A helical minibinder against a MoaD/ThiS family protein

The starting design was a 77-residue minibinder that lay with its second and third helices against a MoaD/ThiS family protein from a Candidatus Bathyarchaeota archaeon.

Target: MKICVRFVGWPASLFGKSYVWLFFENSPIILRKLLEKLELETGIKINLKDPNLVVLINGKLAEFIGGLNATLKDMDEVIITSISGGG

Starting design: QSERDEDRRIIEALERRVKRLIRELVREGKLSEEVAEELLRVIRKGARFFRTFGSKEVLEAFEEFLREVLEKLRELQ

The two are predicted to dock like this:
């Protein structure tokens, strides 16, 4: 199974690239496994609890569909971006 | 545009209703503070996201999420 992770805004600057392909032996997986693999390949840890960080799975906030336990299927689109504003 | 404005009003009213019910259930001892804090965190993040990117798809996803939360909270009443 493979997932394209796209980076938009400051995440693109942080990772130094606009996307990465991640490959997994099993399907489905949970978002925690995707973020662990992303950290393994890039050295960069994503904190889903960061209020300014946005992880979208097929256009939905990961938190709406289970957060770190959100399921991912082959060729699902993951976007890591940010929201401005605060608070 | 007027359709999205009406959708936004509906979602904001739903958000207020869900947040009020969460607080009420915590006061009544029917919902743990830890679960309530996580729900409120997710609702706040969703609200910030839809205010920033307010597309029809984003609004529909947030509304769907809020209605699921409301349904589950009603099971605790």
């Amino acid at each position: 199974m493979k997932i394209c992770v796209r980076f938009v805004g400051w995440p693109a600057s942080l990772f130094g690239k606009s996307y990465v392909w991640l490959f997994f032996e099993n399907s489905p997986i949970i978002l925690r496994k995707l973020l662990e693999k992303l950290e393994l390949e890039t050295g960069i840890k994503i904190n889903l609890k960061d209020p300014n960080l946005v992880v979208l799975i097929n256009g939905k906030l990961a938190e709406f569909i289970g957060g770190l336990n959100a399921t991912l299927k082959d060729m699902d689109e993951v976007i890591i971006t940010s929201i401005s504003g605060g608070g | 545009q007027s359709e999205r404005d009406e959708d936004r009003r509906i979602i904001e009213a739903l958000e207020r209703r869900v947040k009020r019910l969460i607080r009420e259930l915590v006061r009544e001892g029917k919902l743990s503070e830890e679960v309530a804090e996580e729900l409120l965190r997710v609702i706040r993040k969703g609200a910030r996201f839809f205010r920033t990117f307010g597309s029809k798809e984003v609004l529909e996803a947030f509304e769907e999420f809020l209605r699921e939360v409301l349904e589950k909270l009603r099971e605790l009443q």

From helix 2, the binder's K45 and R48 hydrogen-bonded to the target's backbone, while F49 rested on the target's V54, L56 and L61. The binder's V42, F62 and F65 gathered around the target's F64. Nothing was measured in the lab: all structures were computed, and each effect was judged from the predicted interface. Each trial altered the incumbent, the best design up to then.

Trial 1 made the replacement V42I in helix 2, where valine touched the target's E63 and F64. With it in place, the binder was predicted to bind better. Isoleucine kept the same partners, and its extra carbon probably filled the space beside them more fully. I42 was carried forward.

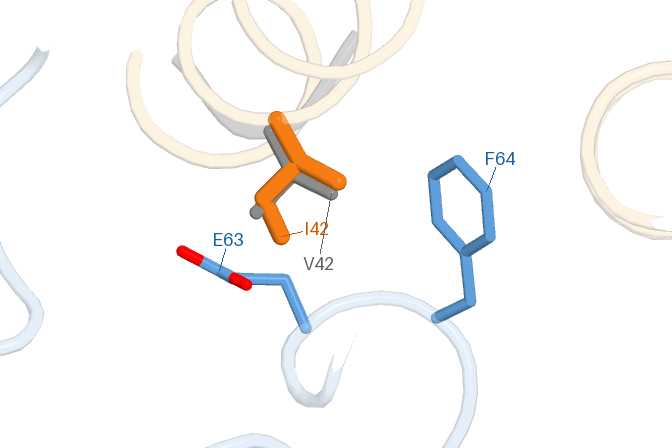
V42I beside the target's E63 and F64, with the old side chain gray, the new one orange and target residues blue. These views use one predicted model apiece and draw its polar contacts as dashes; the text counts only contacts that most of the models share.

Trial 2 made R48S. The arginine hydrogen-bonded to the target's N52 and P51 backbone and lay against its I83. Predicted affinity went down. Serine only grazed I83, apparently too short to reach the polar partners, so R48 stayed.

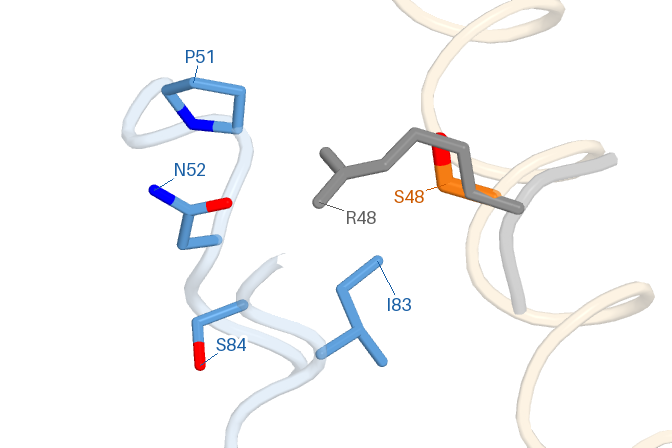
R48S with the target's P51, N52, I83 and S84.

Trial 3 put F65H in helix 3, where phenylalanine leaned on the target's F64. The modelled interface bound about as before. Histidine made the same contact, suggesting that a more polar ring could serve here, but it was not adopted.

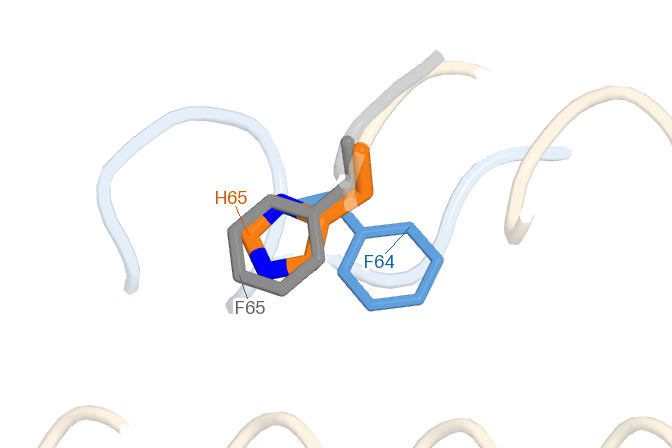
F65H with the target's F64.

Trial 4 made K45R. The lysine hydrogen-bonded to the backbone of the target's L48 and L53 and formed a salt bridge with its E63. With arginine there, the binder was expected to bind far worse, and no reliable pose emerged. The charge was unchanged, so the likely problem was fitting a broad guanidinium group into a site suited to lysine's compact tip. K45 stayed.

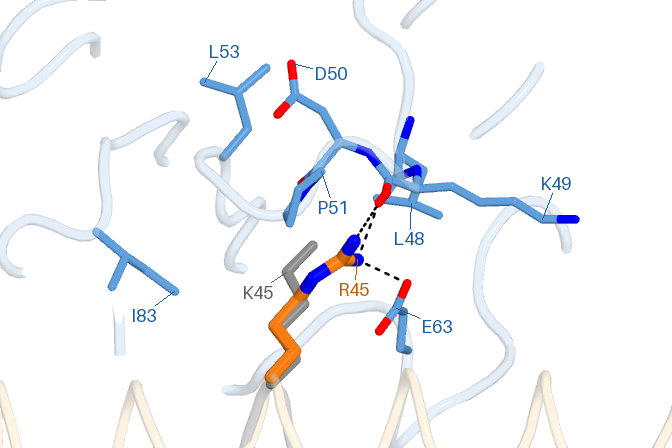
K45R among the target's L48, K49, D50, P51, L53, E63 and I83.

Trial 5 combined R41E and R48L in helix 2. R41 lay against the target's K49, and R48 engaged its P51, N52 and I83. Predicted affinity fell sharply, and the binder could not be placed with confidence. Leucine cannot make arginine's side-chain hydrogen bonds, and glutamate may have repelled the target's nearby E63. Either could have contributed, and both were dropped.

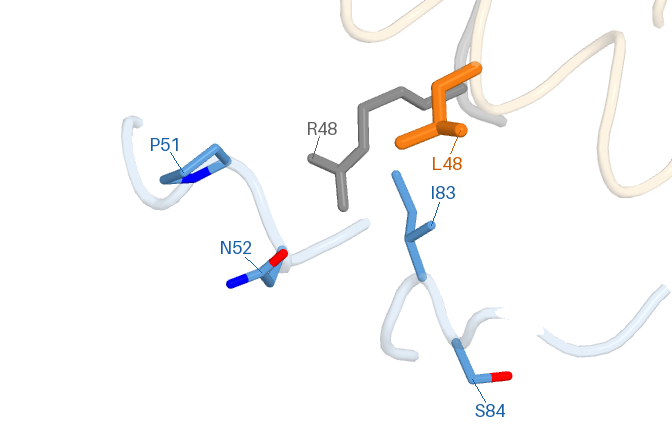
R48L with the target's P51, N52, I83 and S84.

Trial 6 paired F49P with F65L. F49 covered the target's V54, L56, L61 and I83, and F65 touched its F64. The computed interface was far weaker, with no dependable pose. Proline probably disturbed helix 2 besides uncovering a hydrophobic patch, though the ring lost at 65 may also have mattered. Neither was kept.

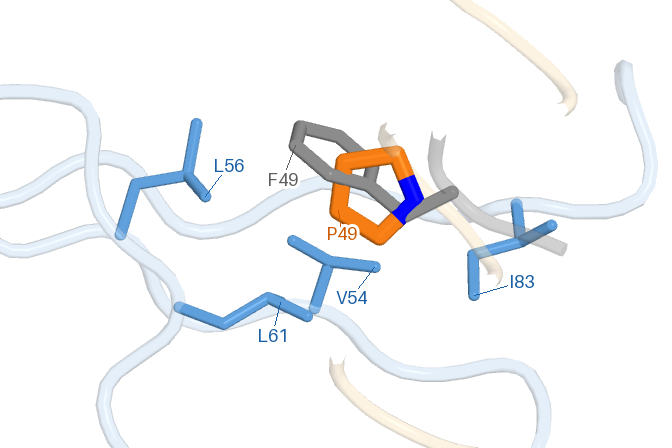
F49P, laid onto the earlier design's pose, with the target's V54, L56, L61 and I83.

Trial 7 made A61D and F65Y in helix 3. The alanine just brushed the target's K60 and F64, and the phenylalanine rested on F64. With both replacements, the binder was predicted to bind better. D61 formed a salt bridge with K60, both new residues packed against F64, and the binder's K45 gained contact with the target's P51. The charge pair was a plausible cause, although tyrosine's share was not isolated. Both entered the incumbent.

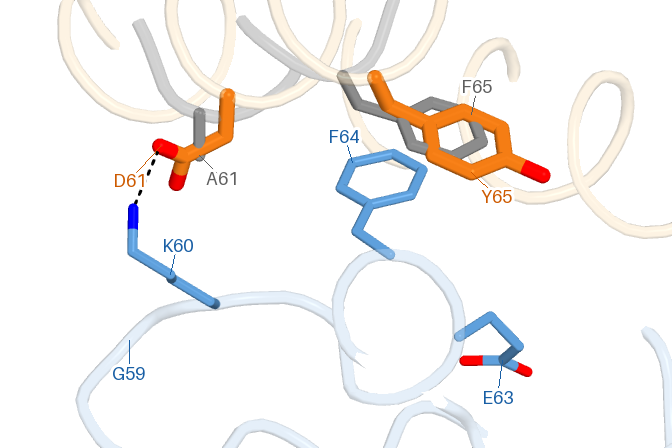
A61D and F65Y with the target's G59, K60, E63 and F64.

Trial 8 introduced G46M in helix 2, where glycine made glancing contact with the target's L61 and F64. Predicted affinity dropped steeply, and the pose became uncertain. The helix probably passed too close to the target here to leave room for methionine. G46 stayed.

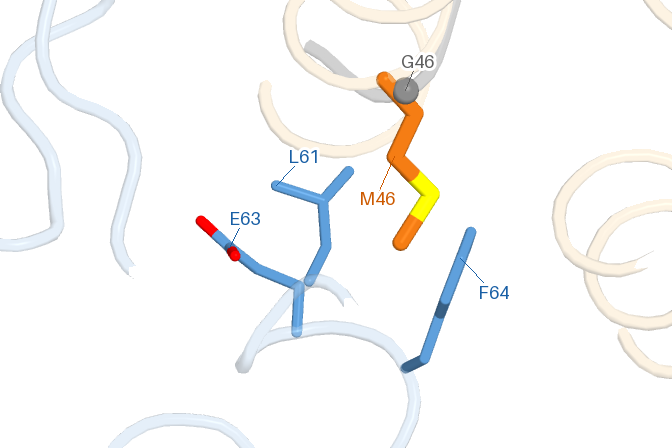
G46M with the target's L61, E63 and F64.

Trial 9 made T52V in helix 2, where threonine lightly touched the target's I83. The modelled interface bound much the same. Valine packed against I83, but trading a hydroxyl for a methyl seemed to add little, and T52 remained.

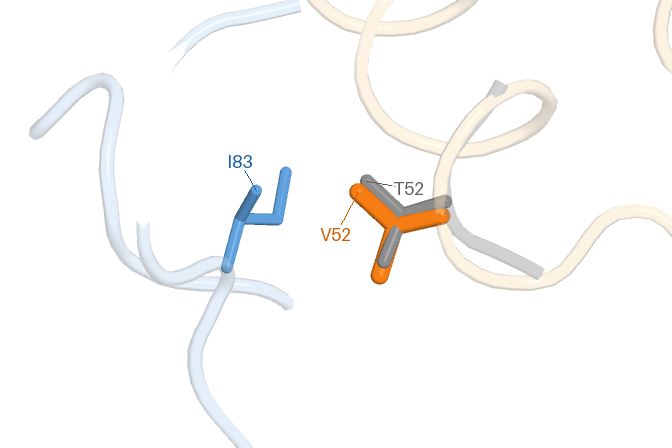
T52V with the target's I83.

Trial 10 combined K45M and F53S. K45 hydrogen-bonded to the backbone of the target's L48, D50 and L53, touched its P51 and L61, and paired with its E63. F53 skimmed the target's S82. With these replacements, the binder was expected to bind far worse. M45 retained only packing against E63, S53 had no lasting contact, and the binder's E38 came near the like-charged E63. Losing lysine's amino group was the likelier cause, though not tested alone. Both were discarded.

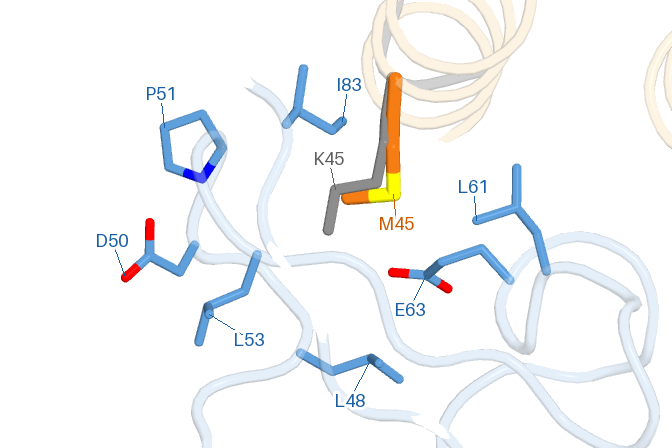
K45M among the target's L48, D50, P51, L53, L61, E63 and I83.

Trial 11 made E38D in helix 2 and E57R in helix 3. E38 grazed the target's K49, and E57 had no regular partner. Predicted affinity stayed about level. D38 lost contact, R57 sat near the target's similarly charged K60, and the binder's R41 lost its salt bridge to the target's E63. These contacts did not explain the unchanged result. The incumbent stood.

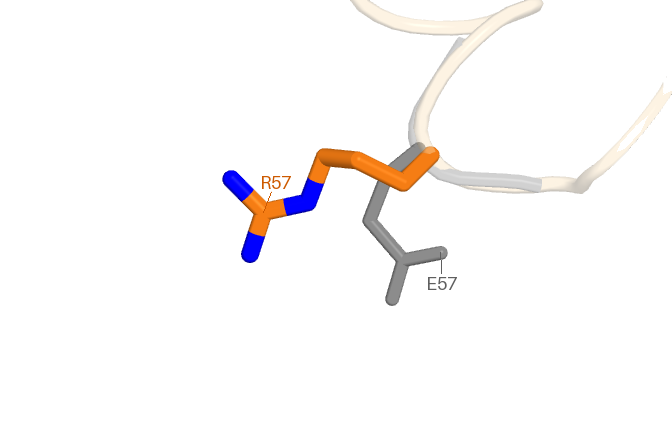
E57R, with no target residue close enough to draw.

Trial 12 paired E15A, in helix 1 and off the interface, with T52V, where threonine brushed the target's I83. The computed interface bound about as well as the incumbent's. A15 stayed clear of the target and V52 only skimmed its I83 and S84, so both positions appeared peripheral. Neither replacement was kept.

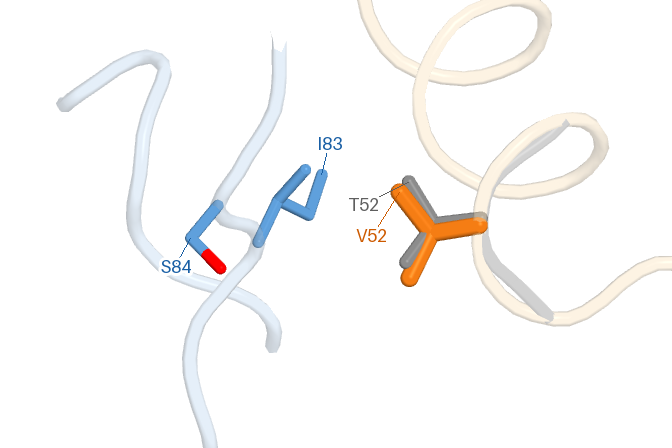
T52V with the target's I83 and S84.

Trial 13 combined E12D in helix 1 with E57R. Neither glutamate touched the target consistently. With both replaced, the binder was predicted to bind about equally well. D12 stayed out of contact and R57 only grazed the target's K60, probably too little to matter. The incumbent was retained.

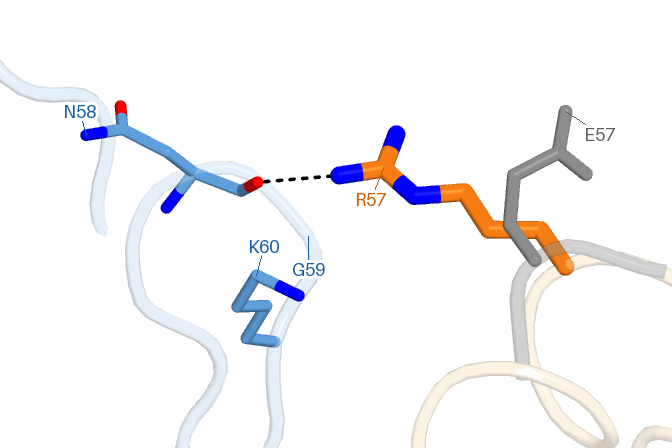
E57R with the target's N58, G59 and K60.

Trial 14 made E12D alone, at the same position outside the interface. Predicted affinity was essentially unchanged. Aspartate kept the charge and likewise found no partner, which presumably explained the result. E12 remained.

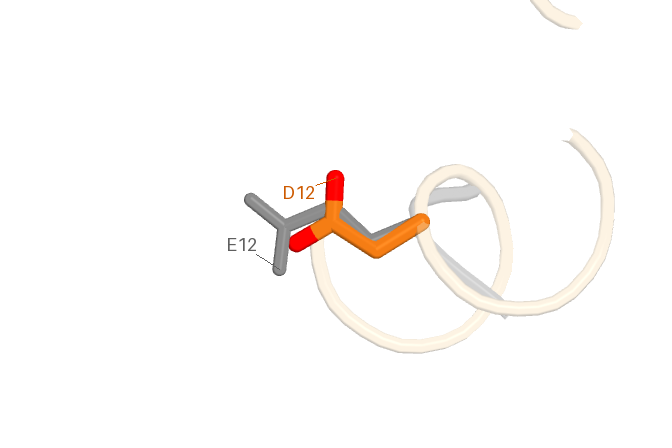
E12D, with no target residue near enough to draw.

Trial 15 made R41A and I42S. R41 lay against the target's K49 and formed a salt bridge with its E63, while I42 packed on E63 and F64. The modelled interface bound far worse. A41 lost touch with the target and S42 reached only E63, although the binder's T52 settled against the target's I83. Losing a charge pair and hydrophobic cover together probably accounted for the fall, and both were rejected.

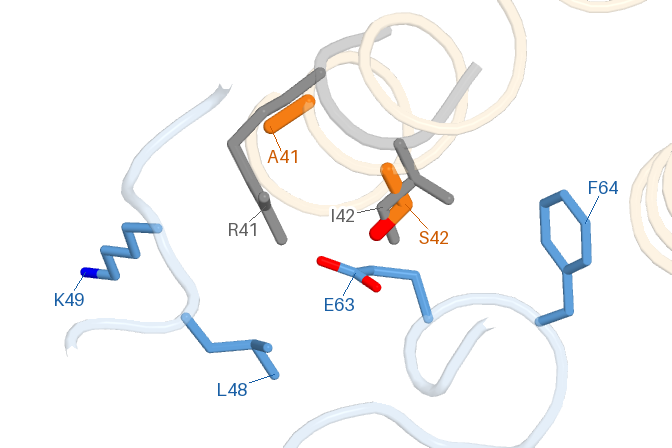
I42S and R41A with the target's L48, K49, E63 and F64.

Trial 16 combined F53T with the reversion Y65F. F53 brushed the target's S82, and Y65 rested on its F64. With this pair, the binder was expected to bind worse. T53 had no steady partner, F65 still met F64, and the binder's K45 lost contact with the target's P51. The cost could have come from the ring at 53, the hydroxyl at 65 or both. Neither replacement was kept.

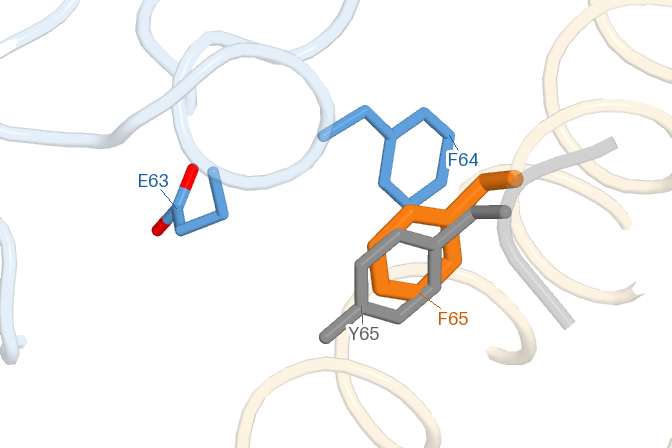
Y65F with the target's E63 and F64.

Trial 17 made E57R and L59F in helix 3, where neither old residue had steady contact with the target. Predicted affinity went up. R57 just grazed the target's G59 and F59 stayed off the interface, so the contacts did not explain the gain. E57R had made little difference in other pairings, hinting that F59 mattered, perhaps through the binder's own packing, but it was never tried alone. Both were carried forward.

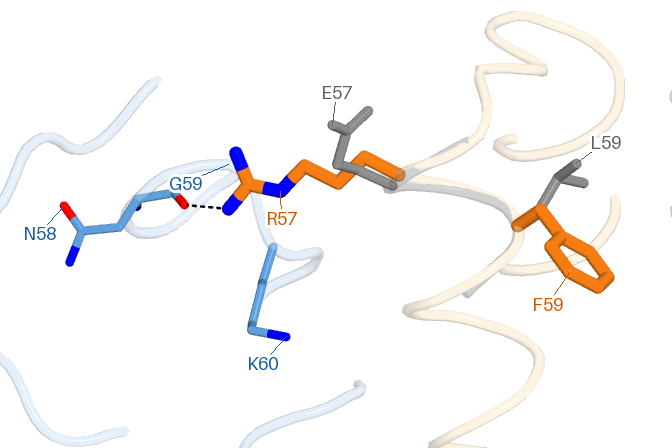
E57R and L59F with the target's N58, G59 and K60.

The best design overall carried V42I, E57R, L59F, A61D and F65Y. It was predicted to bind far better than the starting design, with a confidently modelled interface.

Final design: QSERDEDRRIIEALERRVKRLIRELVREGKLSEEVAEELLRIIRKGARFFRTFGSKRVFEDFEEYLREVLEKLRELQ

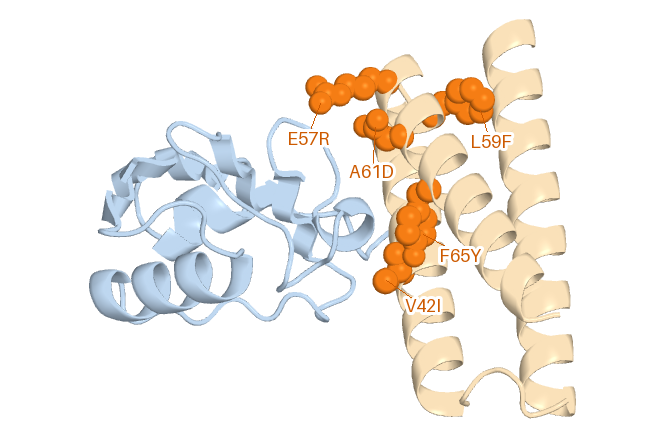
The final complex, with the target pale blue, the binder pale orange and side chains that differ from the start as orange spheres.

Against this target, the predictions favored lysine at binder position 45, reaching the backbone of the target's L48, D50 and L53 while pairing with its E63. They favored a long hydrogen-bond donor, arginine, at 48 for the target's P51 and N52, and only glycine's minimal bulk at 46. The best design also kept R41 beside the target's E63 and F49 over its V54, L56 and L61, though these were only replaced in pairs. Around the target's F64, the preferred arrangement was isoleucine at 42, rings at 62 and 65, and an aspartate at 61 that also paired with the target's K60.

The predictions argued against arginine at 45, serine at 48 and methionine at 46, as well as combinations that stripped the charge from 45, shrank 41 and 42, or put proline at 49. The replacements tried in helix 1 and at 52 made little difference.